# Reading a nanobody interface: variants against a DUF6970 protein

The starting design is a 118-residue nanobody that sits against a DUF6970 domain-containing protein from Hymenobacter, mainly through its CDR3 loop. Every structure and binding effect here is computed rather than measured.

Target: MKRILYFLLAGAASSLVSACDEVDIAKNTPTCIRTQTEEFARSAACTTDNRTIGASVKEYRFQGQTVYVLDQGSCISDGSAQVISENCQRLGFLGGFAGNTIINGESFDKAEYQRTIWQK

Starting design: EVQLVESGGGLVQPGGSLRLSCAASGFTISDYAMSWVRQAPGKGLEWIGRIDTGGSTDYNPSLQSLVTISRDNSKNTLYLQMNSLRAEDTATYYCAREFPNLTVLAYWGQGTTVTVSS

A model of the two together, with the target as the first chain:
């Protein structure tokens, strides 16, 4: 359930943090990816606006498998993006000041974008 | 192989201007979003700005009156114009390229050093 910017449940007299903040995640997303996306969404700083590309979780095909990239957004210059499998195993990180491009021995430039799971 | 080489750094007086260049090879610069980032001595990285594939620019609000990012696609080169330089602008300046469809800066140049001193 999508909610206002403050993560408060709209209720007549209740100020519950119930129903956890509803993160709008794409259908047919593995359960563990959904959980990690919800956690990532709560901590991510970058929000999409006129100047900034917000944090996101995106689905790729890479080396014959489906992988997910947790991208912190354009407002973080030395950020890295975690790459995880559909079973939520960490495959590596892209970027950082070291500029890592390699996941599981191969350049992630070869990965094929599929869809955006979530966008802030 | 992707390579980025910055140049144009050096010593400049306060109030001066400087244009940095970033020569790209191994890819076509207009196919990717590109950024400038700087690191002052003993400080963390500070993002300066970005030019996207369509040529639209975005800047760090604290720097936007001082900098302009442009590119020359025929030379495969990114530029950073800096004006009204101050001592606090002393830093190593890097250009970097994003992955497609991500904002992550994957490929970085070696950097070029700008020293602003009277």
């Amino acid at each position: 359930m999508k909610r206002i910017l403050y993560f408060l449940l709209a209720g007549a007299a209740s100020s519950l943090v119930s129903a956890c903040d509803e993160v709008d995640i794409a259908k047919n997303t593995p359960t563990c990816i959904r959980t990690q996306t919800e956690e990532f969404a709560r901590s991510a700083a970058c929000t999409t606006d006129n100047r900034t590309i917000g944090a996101s979780v995106k689905e790729y095909r890479f080396q014959g498998q489906t992988v997910y990239v947790l991208d912190q957004g354009s407002c973080i210059s030395d950020g890295s993006a975690q790459v995880i499998s559909e079973n939520c195993q960490r495959l590596g990180f892209l970027g950082g000041f070291a500029g890592n491009t390699i996941i599981n021995g191969e350049s992630f430039d070869k990965a094929e974008y599929q869809r955006t799971i979530w966008q802030k | 192989e992707v390579q980025l080489v910055e140049s144009g750094g050096g010593l400049v007086q306060p109030g001066g201007s400087l244009r940095l260049s970033c020569a790209a090879s191994g890819f076509t610069i207009s196919d990717y979003a590109m950024s400038w980032v700087r690191q002052a001595p003993g400080k963390g990285l500070e993002w300066i700005g970005r030019i996207d594939t369509g040529g639209s620019t975005d800047y760090n609000p604290s720097l936007q009156s001082l900098v302009t990012i442009s590119r020359d696609n025929s030379k495969n080169t990114l530029y950073l114009q800096m004006n009204s330089l101050r001592a606090e602008d002393t830093a190593t300046y890097y250009c970097a390229r994003e992955f497609p469809n991500l904002t992550v800066l994957a490929y970085w140049g070696q950097g070029t050093t700008v020293t602003v001193s009277s």

Numbering is sequential along each chain, with no antibody scheme, and mutations are always in the binder. In CDR3, F99, L102 and V104 cover a largely hydrophobic target surface that includes V69, A81, L94 and F108. Two target aspartates anchor the loop: D71 hydrogen-bonds with binder T103, while D109 pairs with binder R97 and Y107. Framework residues gather around target F97, and CDR2 touches target R51.

## 1. V104T+A106G

The predicted interaction made by the V104T+A106G variant gains a great deal of strength over the starting design. Threonine keeps valine's branched shape and its packing on target A81 and L94, and the residue now hydrogen-bonds to target D71 through both side chain and backbone. Position 106 only grazes the target before and after.

The new bonds plausibly outweigh the loss of framework contacts from W47 and W108, although neither mutation is tested alone. This design becomes the running best.

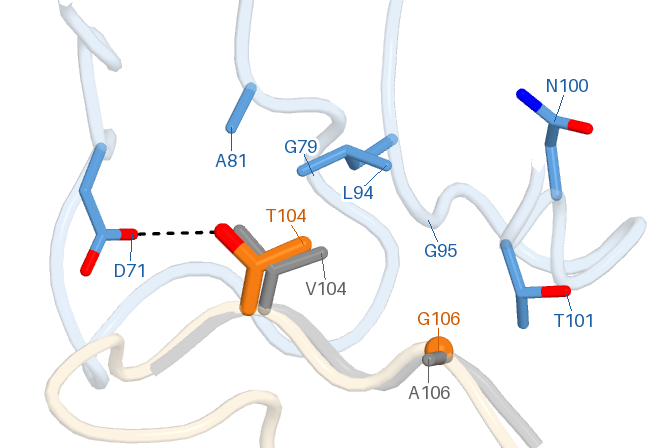
V104T+A106G near target D71, A81, L94 and G95, with old side chains gray, new ones orange and target residues blue. In every panel, a dashed line is a polar contact in that particular model; the description keeps to bonds found in a majority of the models.

## 2. F99Q

Predicted affinity for the target after F99Q is sharply reduced. The phenylalanine lies against target L94, T101 and F108, whereas the glutamine variant cannot be placed reliably. A polar amide is probably a poor substitute for a ring on this greasy patch.

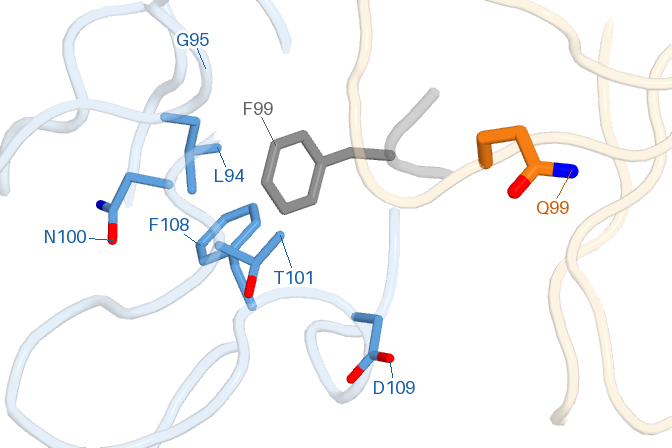
F99Q beside target L94, T101 and F108.

## 3. S56R+N101G

Here's the takeaway for S56R+N101G: modelled binding holds about steady. In CDR2, R56 gains a hydrogen bond to the backbone of target N50, where serine has no stable contact. In CDR3, G101 gives up packing on target Y113 but keeps its backbone bond to target K58. The effects may cancel or may both be small, and neither mutation is kept.

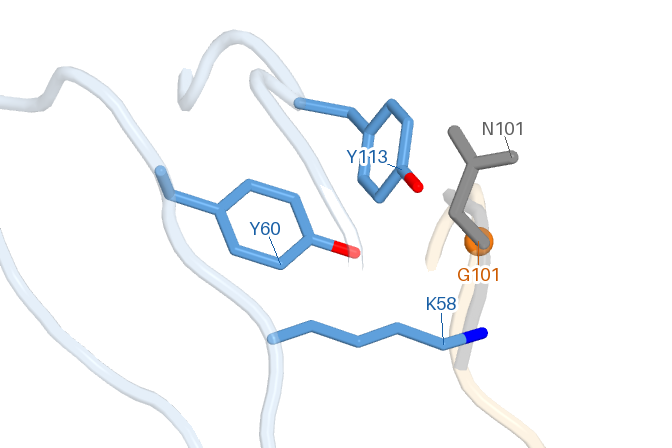
N101G beside target K58, Y60 and Y113.

## 4. Y107Q

Y107Q versus the running best gives a large predicted advantage to the running best. Glutamine still touches target T101 but loses tyrosine's packing and hydrogen bond with target D109. Framework contacts with target S77 and F97 also go. The rigid ring likely holds a hydrogen-bond donor where a flexible amide does not.

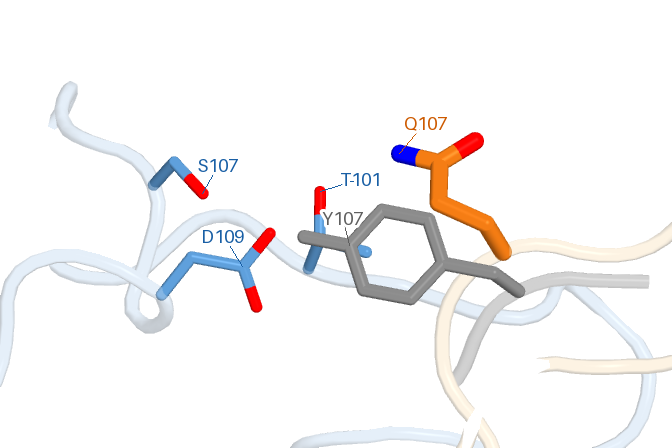
Y107Q beside target T101, S107 and D109.

## 5. R97K+T103S

R97K+T103S appears, in the prediction, to impair binding severely. In the running best, R97 forms a salt bridge with target D109, while T103 packs against target I53 and hydrogen-bonds to target D71, G73 and S74. The variant has no dependable bound structure. Lysine keeps the charge and serine the hydroxyl, so shape may matter at one or both sites.

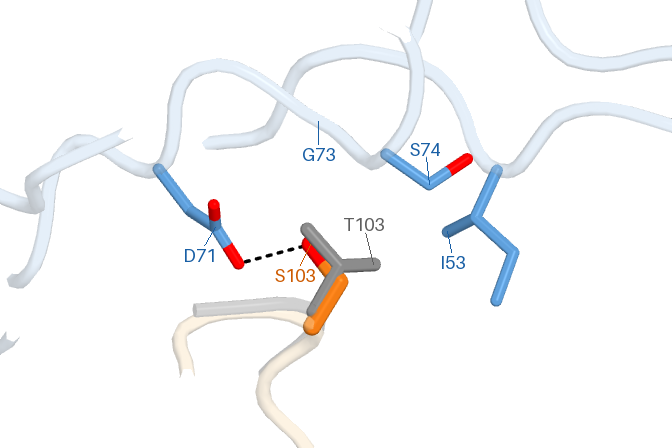
T103S among target I53, D71, G73 and S74.

## 6. D58Y

The computed interaction made by the D58Y variant gains strength over the running best. Aspartate at this CDR2 position touches only target R51, while tyrosine lies against target N50 as well. Its broad ring probably covers this loop better, even at the cost of a negative charge near arginine. D58Y is carried forward.

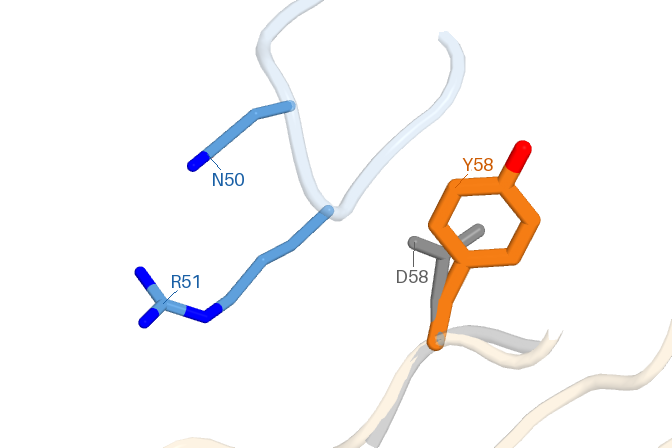
D58Y beside target N50 and R51.

## 7. Y107E

Expected affinity after Y107E is greatly reduced. Tyrosine donates a hydrogen bond to target D109, whereas glutamate brings a like charge close to it, so repulsion is a likely contributor. New contacts form elsewhere with target I53, but binder Y94 and W108 lose their packing on target F97.

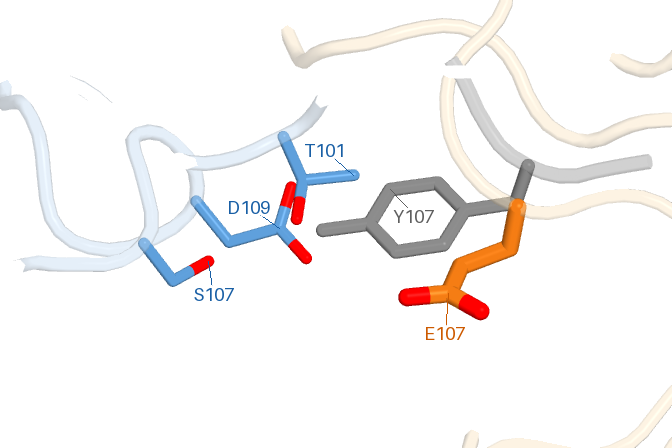
Y107E near target T101, S107 and D109.

## 8. Y58R+R97Y

The takeaway for Y58R+R97Y is that predicted binding deteriorates badly. No trustworthy complex emerges, so we reason from the old contacts. Tyrosine at 97 cannot form the salt bridge to target D109, and arginine at 58 replaces the ring beside target R51 with a positive charge. Either could be responsible.

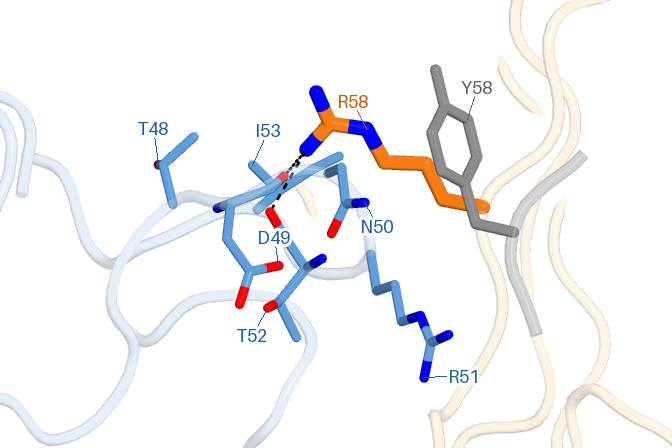
Y58R beside target N50, R51 and I53.

## 9. T104H

Between T104H and the running best, computed binding strongly favors the running best. Threonine fits between target D71, A81 and L94, serving polar and nonpolar neighbors at once. The variant's placement is uncertain, but histidine is plausibly too bulky here, despite its ability to hydrogen-bond.

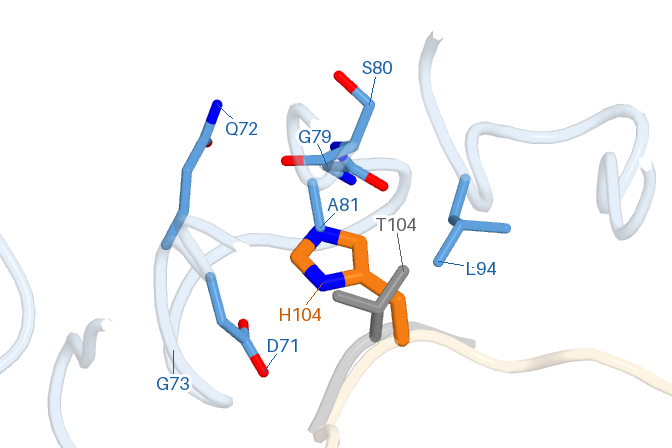
T104H among target D71, A81 and L94.

## 10. Y107L

Y107L is predicted to impair binding heavily. Leucine makes no lasting contact with the target, whereas tyrosine reaches target T101 and D109. Together with glutamine and glutamate, this suggests that the site rewards tyrosine's combination of reach, flat surface and hydroxyl.

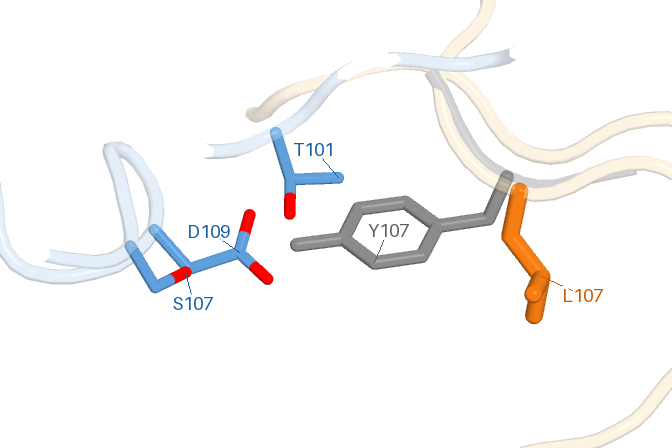
Y107L near target T101, S107 and D109.

## 11. N101Y

The modelled interaction made by the N101Y variant roughly keeps the strength of the running best. Like asparagine, tyrosine rests on target Y113 and bonds through its backbone to target K58. The larger side chain finds no new partner, and N101 stays.

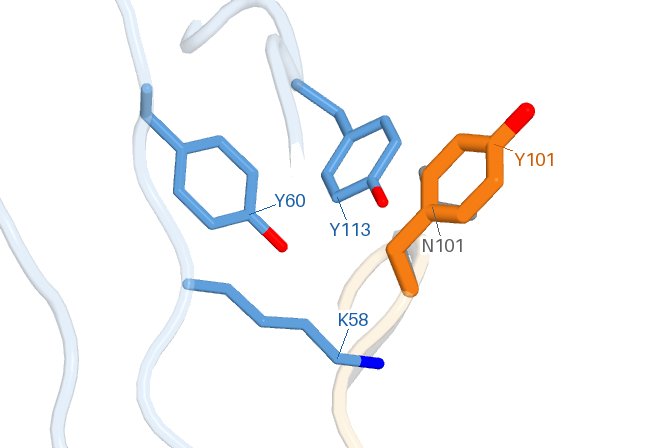
N101Y beside target K58, Y60 and Y113.

## 12. Y58N+F99D

Computed affinity after Y58N+F99D falls steeply. The pair removes one ring from target N50 and R51 and another from target L94, T101 and F108, leaving the binding arrangement unresolved. A charge on the hydrophobic patch is a reasonable suspect given F99Q, but Y58N may contribute.

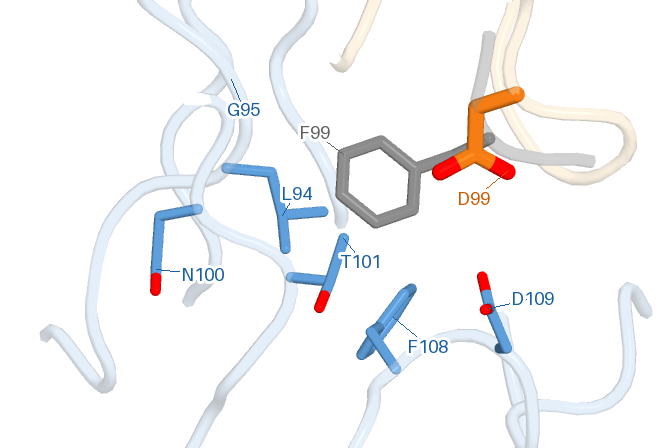
F99D near target L94, T101, F108 and D109.

## 13. F99Y+L102F

For F99Y+L102F, the takeaway is that predicted binding deteriorates greatly. Both mutations enlarge residues already in contact: F99 with target L94, T101 and F108, and L102 with target Y60, V69 and D71. Crowding is possible, but there is no reliable structure to show where.

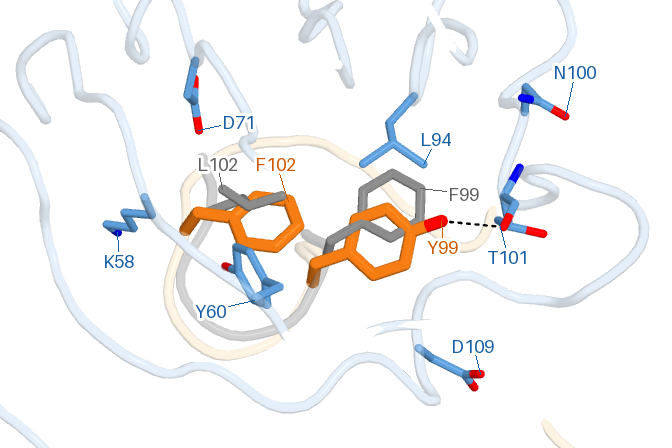
F99Y+L102F near target Y60, D71, L94 and T101.

## 14. T103L

T103L versus the running best ends in a wide predicted advantage for the running best. Leucine lacks the hydroxyl that threonine offers to target D71 and the backbone of target G73 and S74. The variant finds no convincing fit, perhaps because it forces nonpolar bulk into a small polar site.

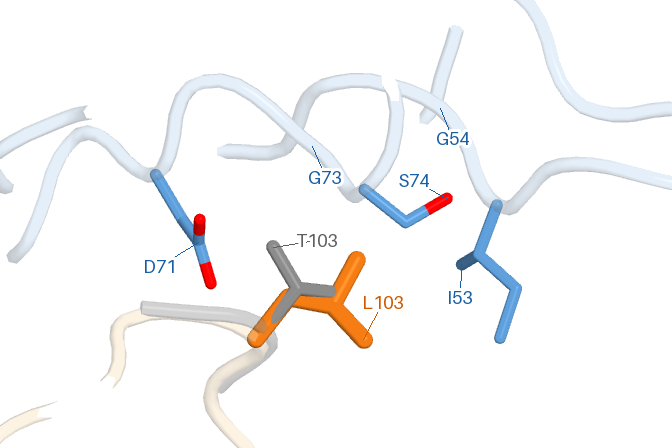
T103L among target I53, D71, G73 and S74.

## 15. P100R

P100R appears to improve modelled binding to the target. Arginine preserves this CDR3 position's backbone hydrogen bond to target Y60 and adds a bond to the backbone of target D109. The gain likely comes from a long side chain bearing donors that proline lacks. P100R joins the running best.

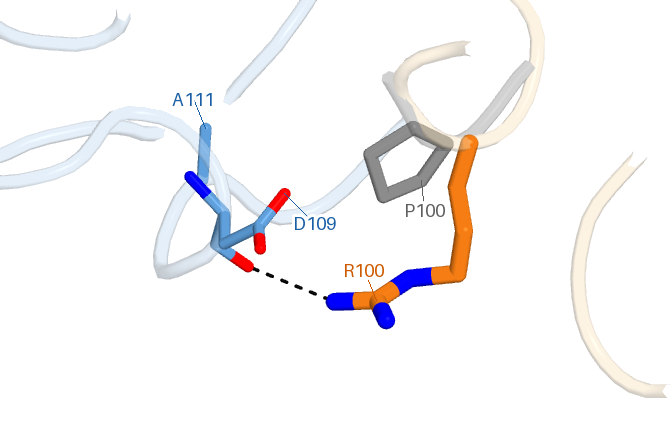
P100R beside target D109 and A111.

## 16. N101V

The predicted interaction made by the N101V variant loses much strength against the running best. Valine still touches target Y113, but its backbone bond switches from target K58 to Y60, which it also packs against. Binder R100 loses its bond to target Y60, and binder L102 leaves target Y60 and V69. Since glycine and tyrosine seem tolerated, valine's branching next to the backbone may be what disturbs the loop.

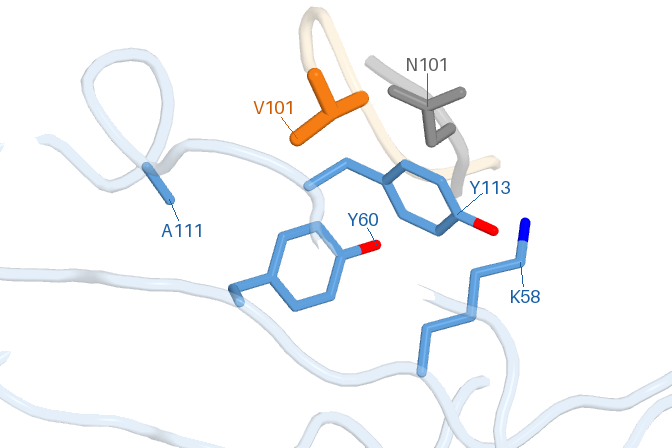
N101V near target K58, Y60 and Y113.

## 17. L102F

Expected affinity after L102F is essentially unchanged. Phenylalanine keeps leucine's contacts and extends to target A81, L94 and F108, while binder T104 loses touch with target L94. Wider contact need not mean better binding, and L102 stays. This points to F99Y, alone or in combination, as the likely problem in design 13, though that design lacks P100R.

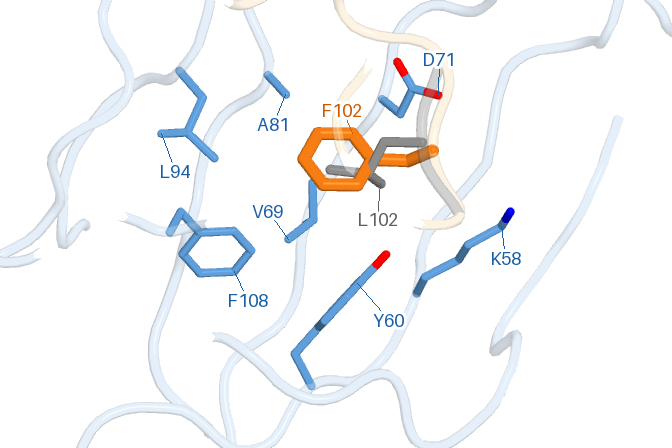
L102F among target Y60, V69, D71, A81, L94 and F108.

## 18. T104F

Here's the takeaway for T104F: computed binding deteriorates sharply. Phenylalanine cannot reproduce threonine's side-chain bond to target D71, and the variant has no well-defined position on the target. As with histidine, a ring probably overfills the space beside target A81 and L94.

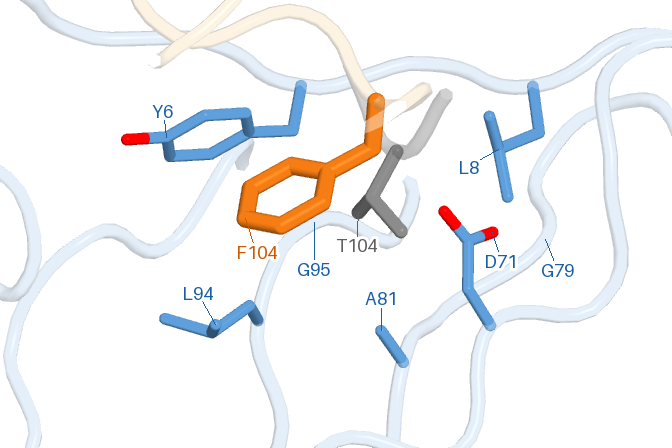
T104F among target D71, A81 and L94.

## The resulting design and what the target wants

The best design overall carries D58Y+P100R+V104T+A106G. It is predicted to bind far better than the start, with a confidently modelled interface.

Final design: EVQLVESGGGLVQPGGSLRLSCAASGFTISDYAMSWVRQAPGKGLEWIGRIDTGGSTYYNPSLQSLVTISRDNSKNTLYLQMNSLRAEDTATYYCAREFRNLTTLGYWGQGTTVTVSS

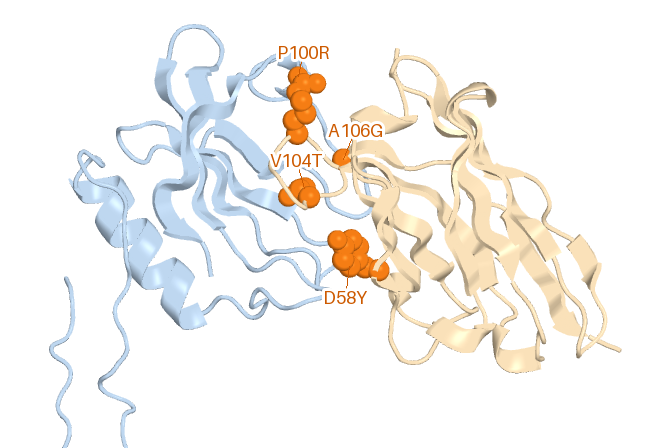
The whole final complex, with the target pale blue, the binder pale orange and side chains that differ from the start as orange spheres.

The predictions favor an interface carried by CDR3. Small, hydroxyl-bearing threonines at binder positions 103 and 104 suit target D71, while binder R97, R100 and Y107 supply positive charge and hydrogen bonds around target D109. The hydrophobic surface favors phenylalanine at binder position 99 and accepts leucine or phenylalanine at 102. In CDR2, tyrosine at 58 adds packing on target N50 and R51.

The predictions argue against bulky residues at binder positions 103 and 104, polar replacements at 99, and trading away Y107. Replacing R97 also looks risky, although it is only changed in pairs. Position 101 accepts a range of sizes, but valine there is best avoided.